# Mutating a minibinder against ribosomal protein uS8

A single loop proline stood out on the target, bacterial small ribosomal subunit protein uS8. In the starting complex, both helices of a 70-residue minibinder and the loop between them converged on its ring.

Target sequence: MMVGDTIGDFIIRLKNAGMVGKKEVSVPYSKLRHAIADKLVAAGYIEKAEQQGKKDKVQKTLAVTLKYEGGKHRINGVKRVSKPGRRLYTKVADIHRVKFGNGHMILSTPAGILTNEEARTQNVGGEQLFIIW

Starting binder: QLSEEEKRRLIEEEFERMMKESARRYREQNGGKKSFWELGPDDDEDYAEAQRRRFFEFYAPELRRRLFGE

Predicted structure:
Amino acid sequence: MMVGDTIGDFIIRLKNAGMVGKKEVSVPYSKLRHAIADKLVAAGYIEKAEQQGKKDKVQKTLAVTLKYEGGKHRINGVKRVSKPGRRLYTKVADIHRVKFGNGHMILSTPAGILTNEEARTQNVGGEQLFIIW
Amino acid sequence: QLSEEEKRRLIEEEFERMMKESARRYREQNGGKKSFWELGPDDDEDYAEAQRRRFFEFYAPELRRRLFGE
């Protein structure tokens, strides 16, 4: 059932939290959200992401520490590309830079969650999840 | 001359091989960390299953061309 957009919801929460200056965002844990968050750490958009809640509660959370540079949230914007109900896939040859090289496309690929640069290096295409800059 | 059923089976086998190789390369580039596709089931199992089918649909024409020249 595609009742919600788990990925879209997650990235919007990150953007909105930075608009109000929060240091941390907690969302329900999922392996998908964690895999996306790990890639955002590697690409320099957030400081870290850690699973929490295991010791004190049955419900697990993912705690994301936001990144600020000069007092400004590192995430300048997000754009959902592929959506539930209309998934958008791309071949390797069609993977391009975004934001003149100052942003990233995050893809779901056979190799895992990758940036556009990683997907080109690994020679895999996939679903274009979102753009972040 | 292979039947369409035999061709489909060979395409499925090649797709599985592609998925395993891709996961191996992910581990090599990420310090041994497993790719999303190698993690066990949790509340994302339906996403993983559906996306795997969509990957197959996306890659099958290319694999068919590679295997049979079609």

All structures and binding outcomes here were computed, with no affinity measurements behind them.

That proline, Pro110, was surrounded by binder Met18, Met19, Ser22, Trp37, Phe55 and Tyr59. The binder's loop also covered target Lys31 and Leu32, while helix 2 ran past target Tyr89. Each step mutated the incumbent, meaning the best design so far, and was judged against it.

## Step 1: F55Y

F55Y was expected to hurt and was dropped. In helix 2, binder Phe55 rested against target Tyr89, Ser108, Thr109 and Pro110. Tyrosine kept that packing and added hydrogen bonds to Ser108 and the backbone of Ser108 and Thr109, while binder Tyr26 lost touch with target Leu114. Burying a hydroxyl means stripping away its water, a cost the new bonds may not have repaid.

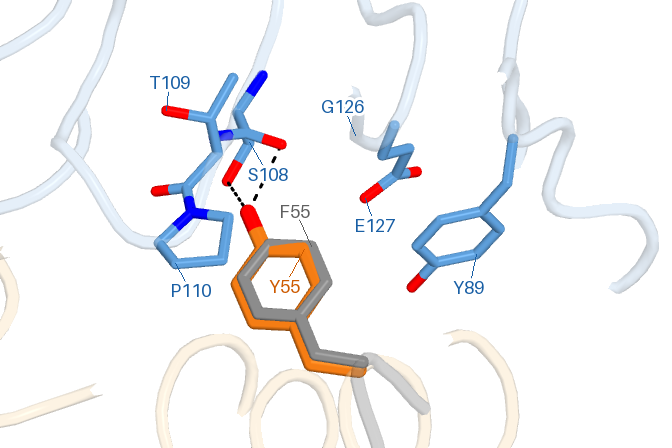
F55Y beside target Tyr89, Ser108, Thr109 and Pro110, with the old side chain gray, the new one orange and target residues blue. Here and below, any dashes link polar atoms that lie close in one sampled model; only those that persist from model to model count as bonds in the text.

## Step 2: F55D

With F55D the design was far less likely to bind, by the model. No reliable bound arrangement emerged, so the aspartate's contacts could not be read. Presumably a short, charged side chain was a poor substitute for a ring lying against target Tyr89 and Pro110.

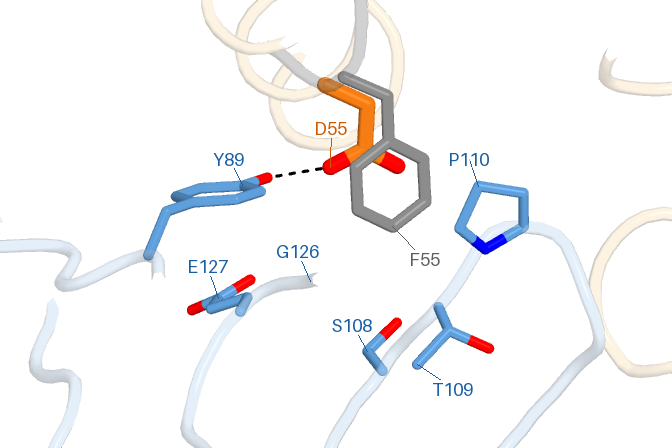
F55D with target Tyr89, Ser108, Pro110 and Glu127.

## Step 3: Y47D

The model made Y47D, also in helix 2, less likely to bind. Binder Tyr47 had leaned on target Leu32 and hydrogen-bonded to Ser108, whereas aspartate made no lasting contact. Target Tyr89 also lost its hydrogen bond with binder Gln51 and its packing with binder Arg54. Aspartate probably lacked both the reach and the nonpolar surface for this spot.

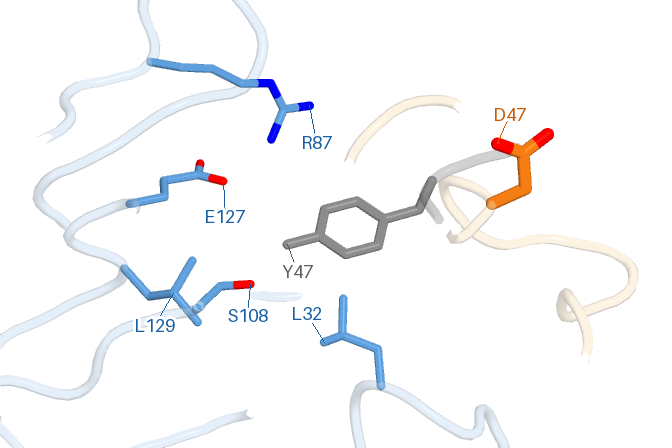
Y47D with target Leu32, Arg87, Ser108 and Glu127.

## Step 4: F55W

Enlarging the ring with F55W was expected to hurt. Tryptophan met the same target residues as phenylalanine, Tyr89 and Ser108 through Pro110, so the contacts did not explain the decline. Together with tyrosine and aspartate, it suggested a site suited to the size and nonpolar character of a plain phenyl ring.

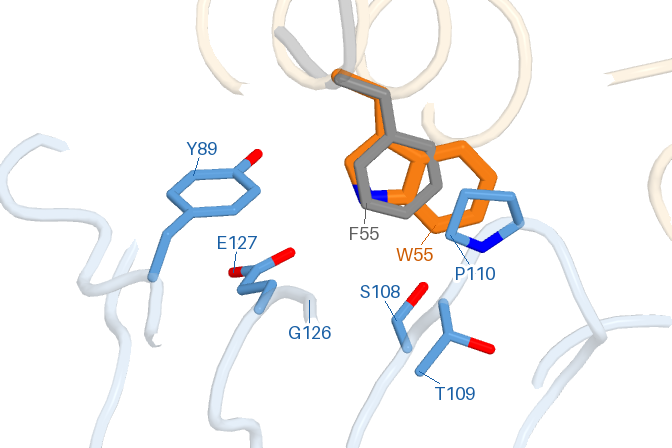
F55W with target Tyr89, Ser108, Thr109 and Pro110.

## Step 5: N30Y

N30Y was expected to make little difference, and the incumbent stayed. Asn30, in the binder's loop, only grazed target Lys39, while tyrosine hydrogen-bonded to both Lys39 and Glu118. Bonds to charged surface residues compete with water, which may be why these brought no predicted gain.

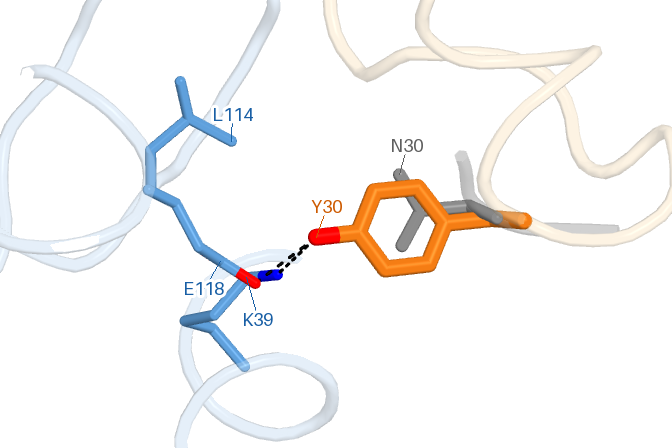
N30Y with target Lys39, Leu114 and Glu118.

## Step 6: R54Y

R54Y left the design less likely to bind, by the model. Arg54 in binder helix 2 lay against target Tyr89 and Arg87, despite sharing the latter's positive charge. Tyrosine removed that repulsion but retained only the Tyr89 contact. Elsewhere, binder Tyr47 and Phe55 gained contacts, and binder Ser22 came away from target Pro110. Arginines can stack their flat ends together, so the original pairing may have been more useful than its charges implied.

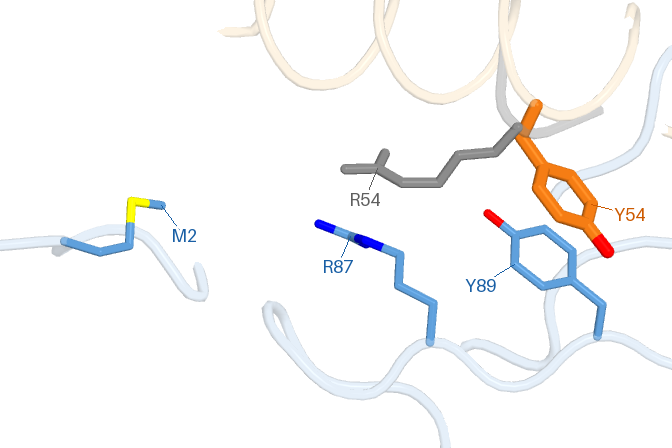
R54Y with target Arg87 and Tyr89.

## Step 7: F56K

F56K was expected to help greatly, and this design became the incumbent. Neither phenylalanine nor lysine at this helix 2 position held a steady contact with the target. The only gain was packing between binder Gln51 and target Tyr89, which hardly explained so large an effect. One possibility is that lysine suited a solvent-facing position better and helped the helix settle into its bound arrangement.

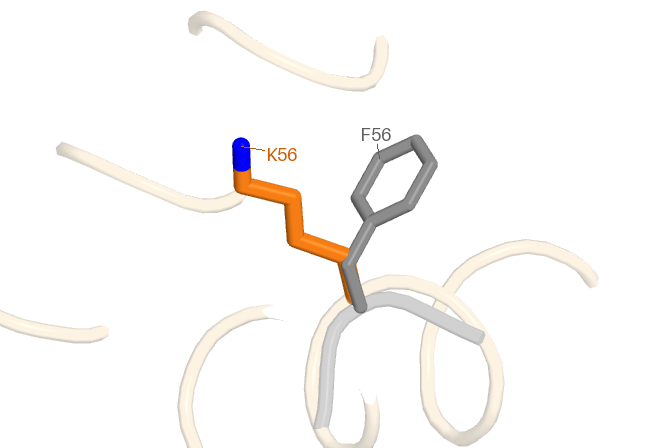
F56K on the binder, with no target residue near enough to be drawn.

## Step 8: F58M

By the model, binding became less likely with F58M. In helix 2, binder Phe58 spanned target Tyr89, Thr90 and Lys91, but methionine reached only Tyr89. Contacts also shifted elsewhere, with gains in the binder's loop and helix 2 and losses along helix 1. A broad, rigid ring probably covered this stretch better than a narrow, flexible chain.

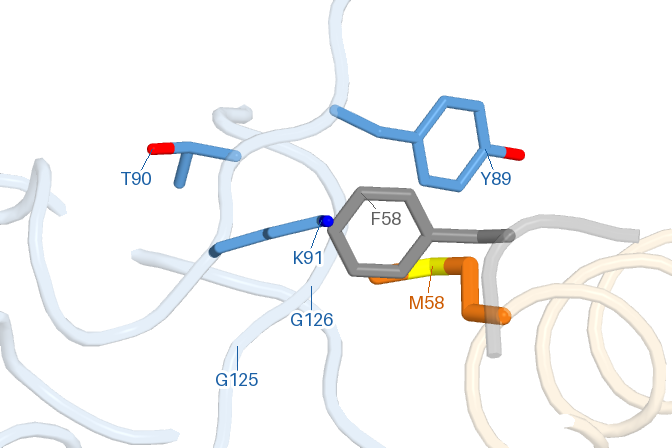
F58M with target Tyr89, Thr90 and Lys91.

## Step 9: W37M

The loop mutation W37M was expected to hurt. Binder Trp37 had pressed against target Pro110 and hydrogen-bonded to the backbone of Thr109, whereas methionine merely brushed Thr109. Binder Phe36 picked up target Gly112 and Ile113, but binder Tyr26 lost its packing. The likely lesson was that tryptophan did two jobs, supplying a flat face and an NH donor, and methionine offered neither.

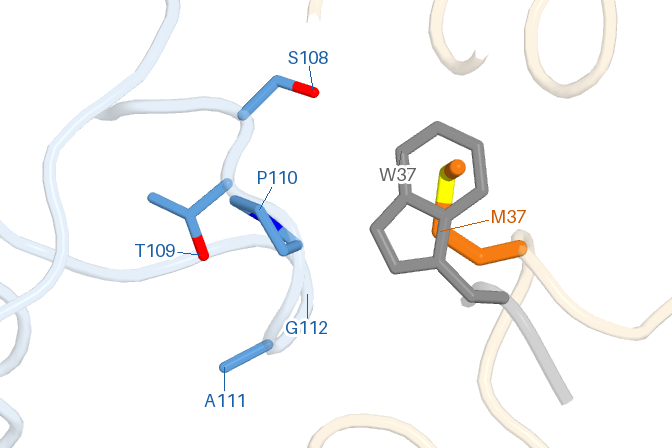
W37M with target Thr109, Pro110, Ala111 and Gly112.

## Step 10: N30S

N30S made binding far less likely in the model. In the incumbent carrying F56K, binder Asn30 hydrogen-bonded to target Lys39. Serine had no stable target contact, and binder Tyr26 slipped off target Ala111 and Gly112. Since tyrosine had been tolerated in the starting design, this position may have needed a polar group with enough reach to meet Lys39.

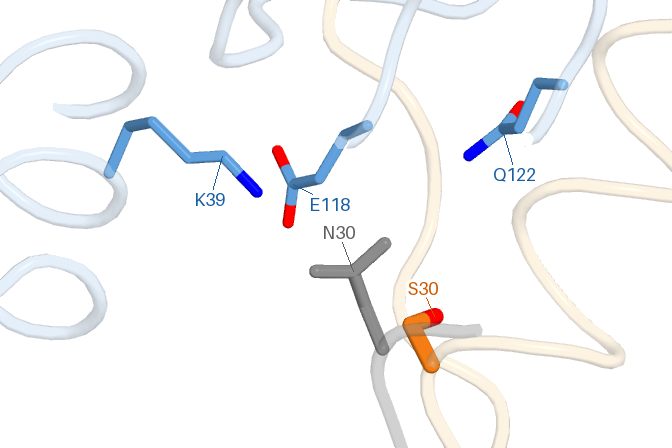
N30S with target Lys39, Glu118 and Gln122.

## Step 11: S22G

S22G left the design about as likely to bind, by the model, and was not kept. Ser22 in binder helix 1 sat against target Pro110 and Ala111, while glycine only skimmed Ala111 and Gln122. Binder Asp44 also lost hydrogen bonds to target Ser30 and the Leu32 backbone. The serine's packing apparently contributed little.

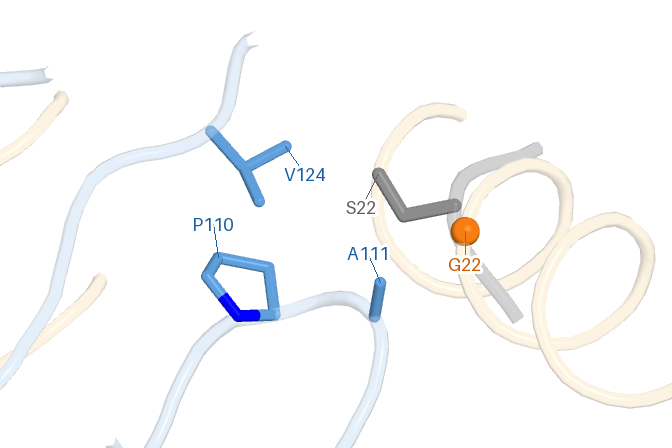
S22G with target Pro110, Ala111 and Val124.

## Step 12: F36G

Removing a side chain with F36G was expected to hurt badly. From the binder's loop, Phe36 covered target Lys31, Leu32 and Ala35, which glycine scarcely reached. Hydrogen bonds from binder Ser35 to the target Ala111 backbone and from the binder Pro41 backbone to target Lys31 also disappeared. Glycine probably both uncovered a nonpolar patch on the target helix and loosened the loop.

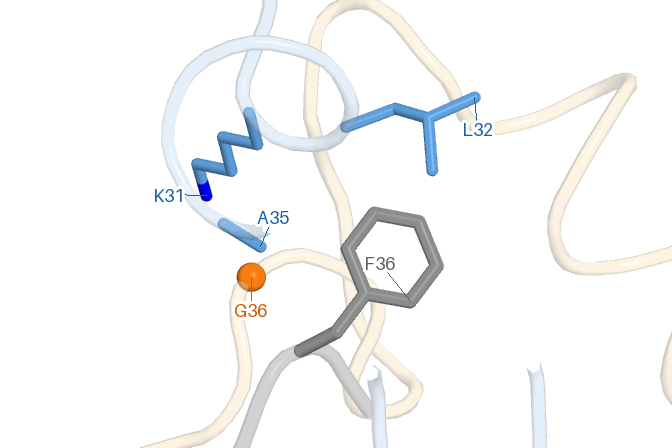
F36G with target Lys31, Leu32 and Ala35.

## Step 13: F36W

The bulkier F36W was also far less likely to bind, by the model. Tryptophan kept target Leu32 and Ala35 but traded Lys31 for Ile113. The hydrogen bonds of binder Asn30 and Ser35 were lost, as was the contact between binder Tyr26 and target Leu114. With both smaller and larger residues faring so poorly, the loop seemed to depend on phenylalanine's particular fit.

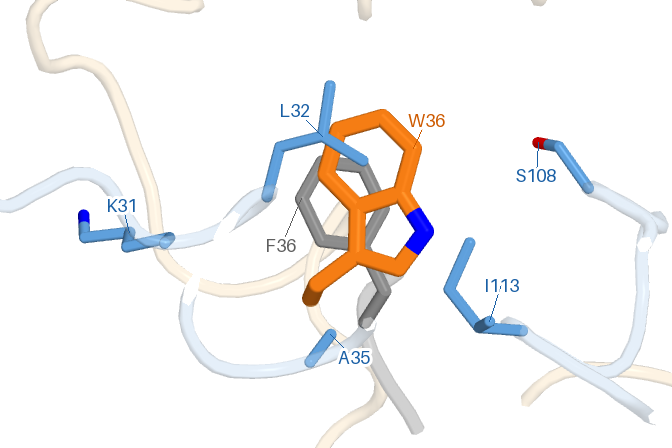
F36W with target Lys31, Leu32, Ala35 and Ile113.

## Step 14: A23V

A23V was expected to help, and it joined F56K in the incumbent. Alanine and valine at this helix 1 position both made only glancing contact with target Pro110 and Ala111, and neighboring binder Ser22 lost its packing against Pro110. The contacts therefore gave no clear reason for the gain. Valine may have filled space within the binder near the interface.

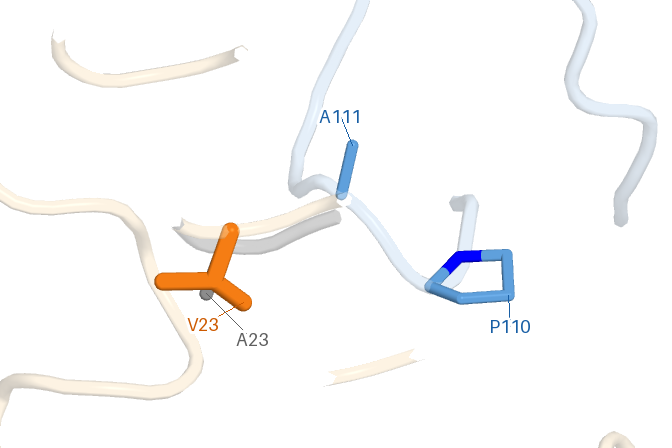
A23V with target Pro110 and Ala111.

## Step 15: Y47R

The model judged Y47R far less likely to bind. Arginine gave up tyrosine's packing with target Leu32 and its hydrogen bond to Ser108, and placed a positive charge near target Arg87. The backbone of binder Leu39 also lost its bond to target Lys31. As aspartate had been unfavorable too, losing tyrosine's contacts was the likely common cause, perhaps compounded here by repulsion.

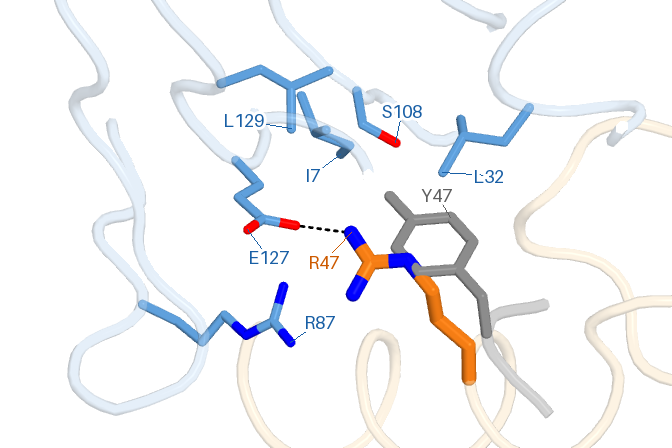
Y47R with target Leu32, Arg87, Ser108 and Glu127.

## Step 16: Q29K

Q29K, at the end of helix 1, was expected to hurt. Lysine lay against target Gln122 as glutamine had. Binder Tyr26 lost target Gly112, while binder Ser22 regained target Pro110. These small shifts left the result unexplained, although the added charge may have been unwelcome.

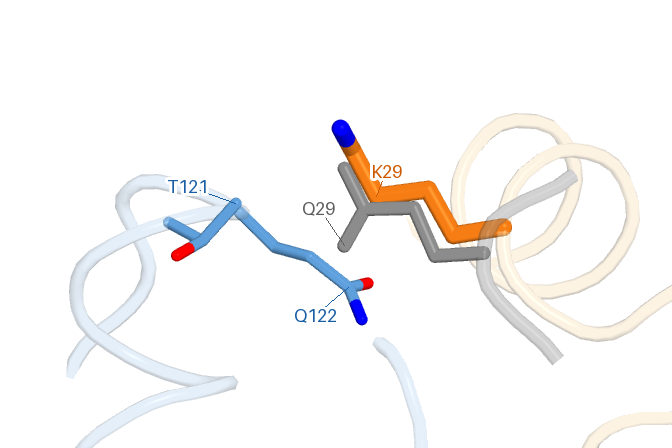
Q29K with target Thr121 and Gln122.

## Step 17: Y26F

No real change in binding was expected from Y26F, so tyrosine stayed. Either ring at this position in binder helix 1 rested on target Ala111, Gly112 and Leu114. Because the mutation removed only the hydroxyl, it suggested that any contribution came from the ring.

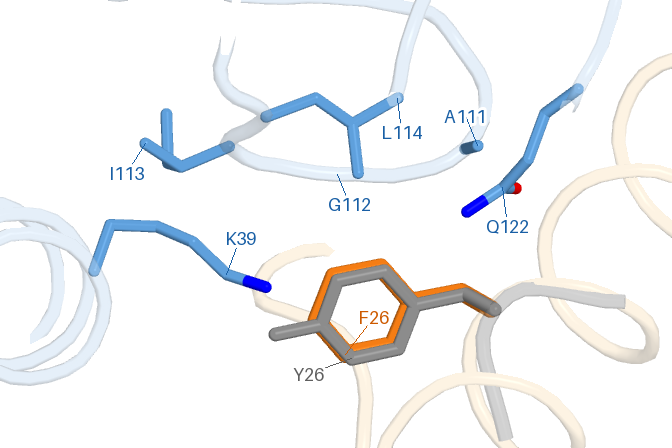
Y26F with target Ala111, Gly112 and Leu114.

## Step 18: Q29E

Q29E was expected to hurt severely. Glutamate still touched target Gln122, and binder Ser22 and Trp37 gained packing. However, hydrogen bonds from binder Asn30 to target Lys39 and from binder Arg54 to target Tyr89 vanished, and binder Tyr26 lost target Gly112. Since both charges fared worse than glutamine, a neutral side chain seemed preferred, though the unchanged Gln122 contact did not show why.

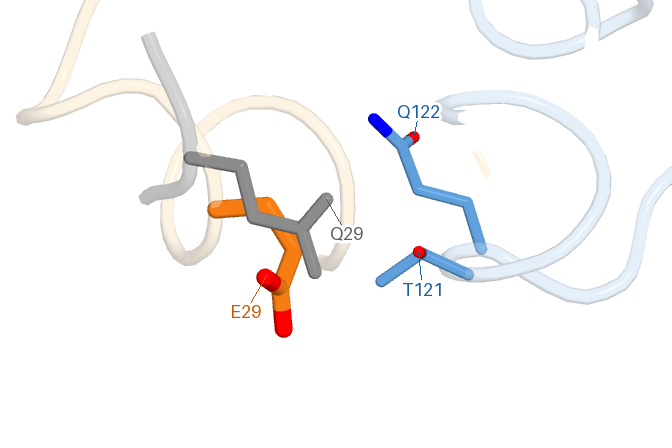
Q29E with target Thr121 and Gln122.

## The final design: A23V and F56K

The best design carried A23V and F56K. By the model it was far more likely to bind than the start, and its interface was predicted with confidence.

Final binder: QLSEEEKRRLIEEEFERMMKESVRRYREQNGGKKSFWELGPDDDEDYAEAQRRRFKEFYAPELRRRLFGE

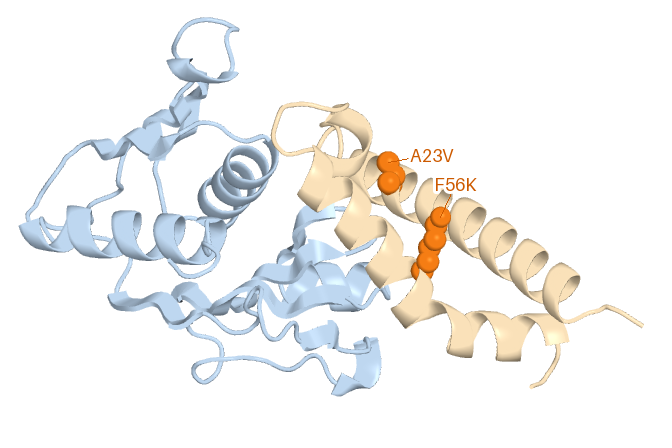
The final complex, with the target pale blue, the binder pale orange and the mutated binder side chains Val23 and Lys56 as orange spheres.

## What this target wanted from a binder

The predictions favored closely fitted aromatic side chains at the heart of the interface. On the binder, that meant Phe55 and Trp37 around target Pro110, Phe36 on the target helix at Lys31, Leu32 and Ala35, Tyr47 bridging target Leu32 and Ser108, and Phe58 along target Tyr89 to Lys91. Binder position 26 accepted either tyrosine or phenylalanine.

Around those rings, the model preferred neutral glutamine at binder position 29, a side chain able to reach target Lys39 at 30, and arginine over tyrosine at 54. It also favored valine at 23 and lysine at 56, positions with little or no direct target contact.

Extra hydrogen bonds alone did not improve predicted binding. The changes to avoid, by these predictions, were charges at binder positions 29, 47 and 55, serine at 30, methionine in place of the rings at 37 and 58, a hydroxyl on the ring at 55, and much smaller or larger replacements for Phe36 and Phe55.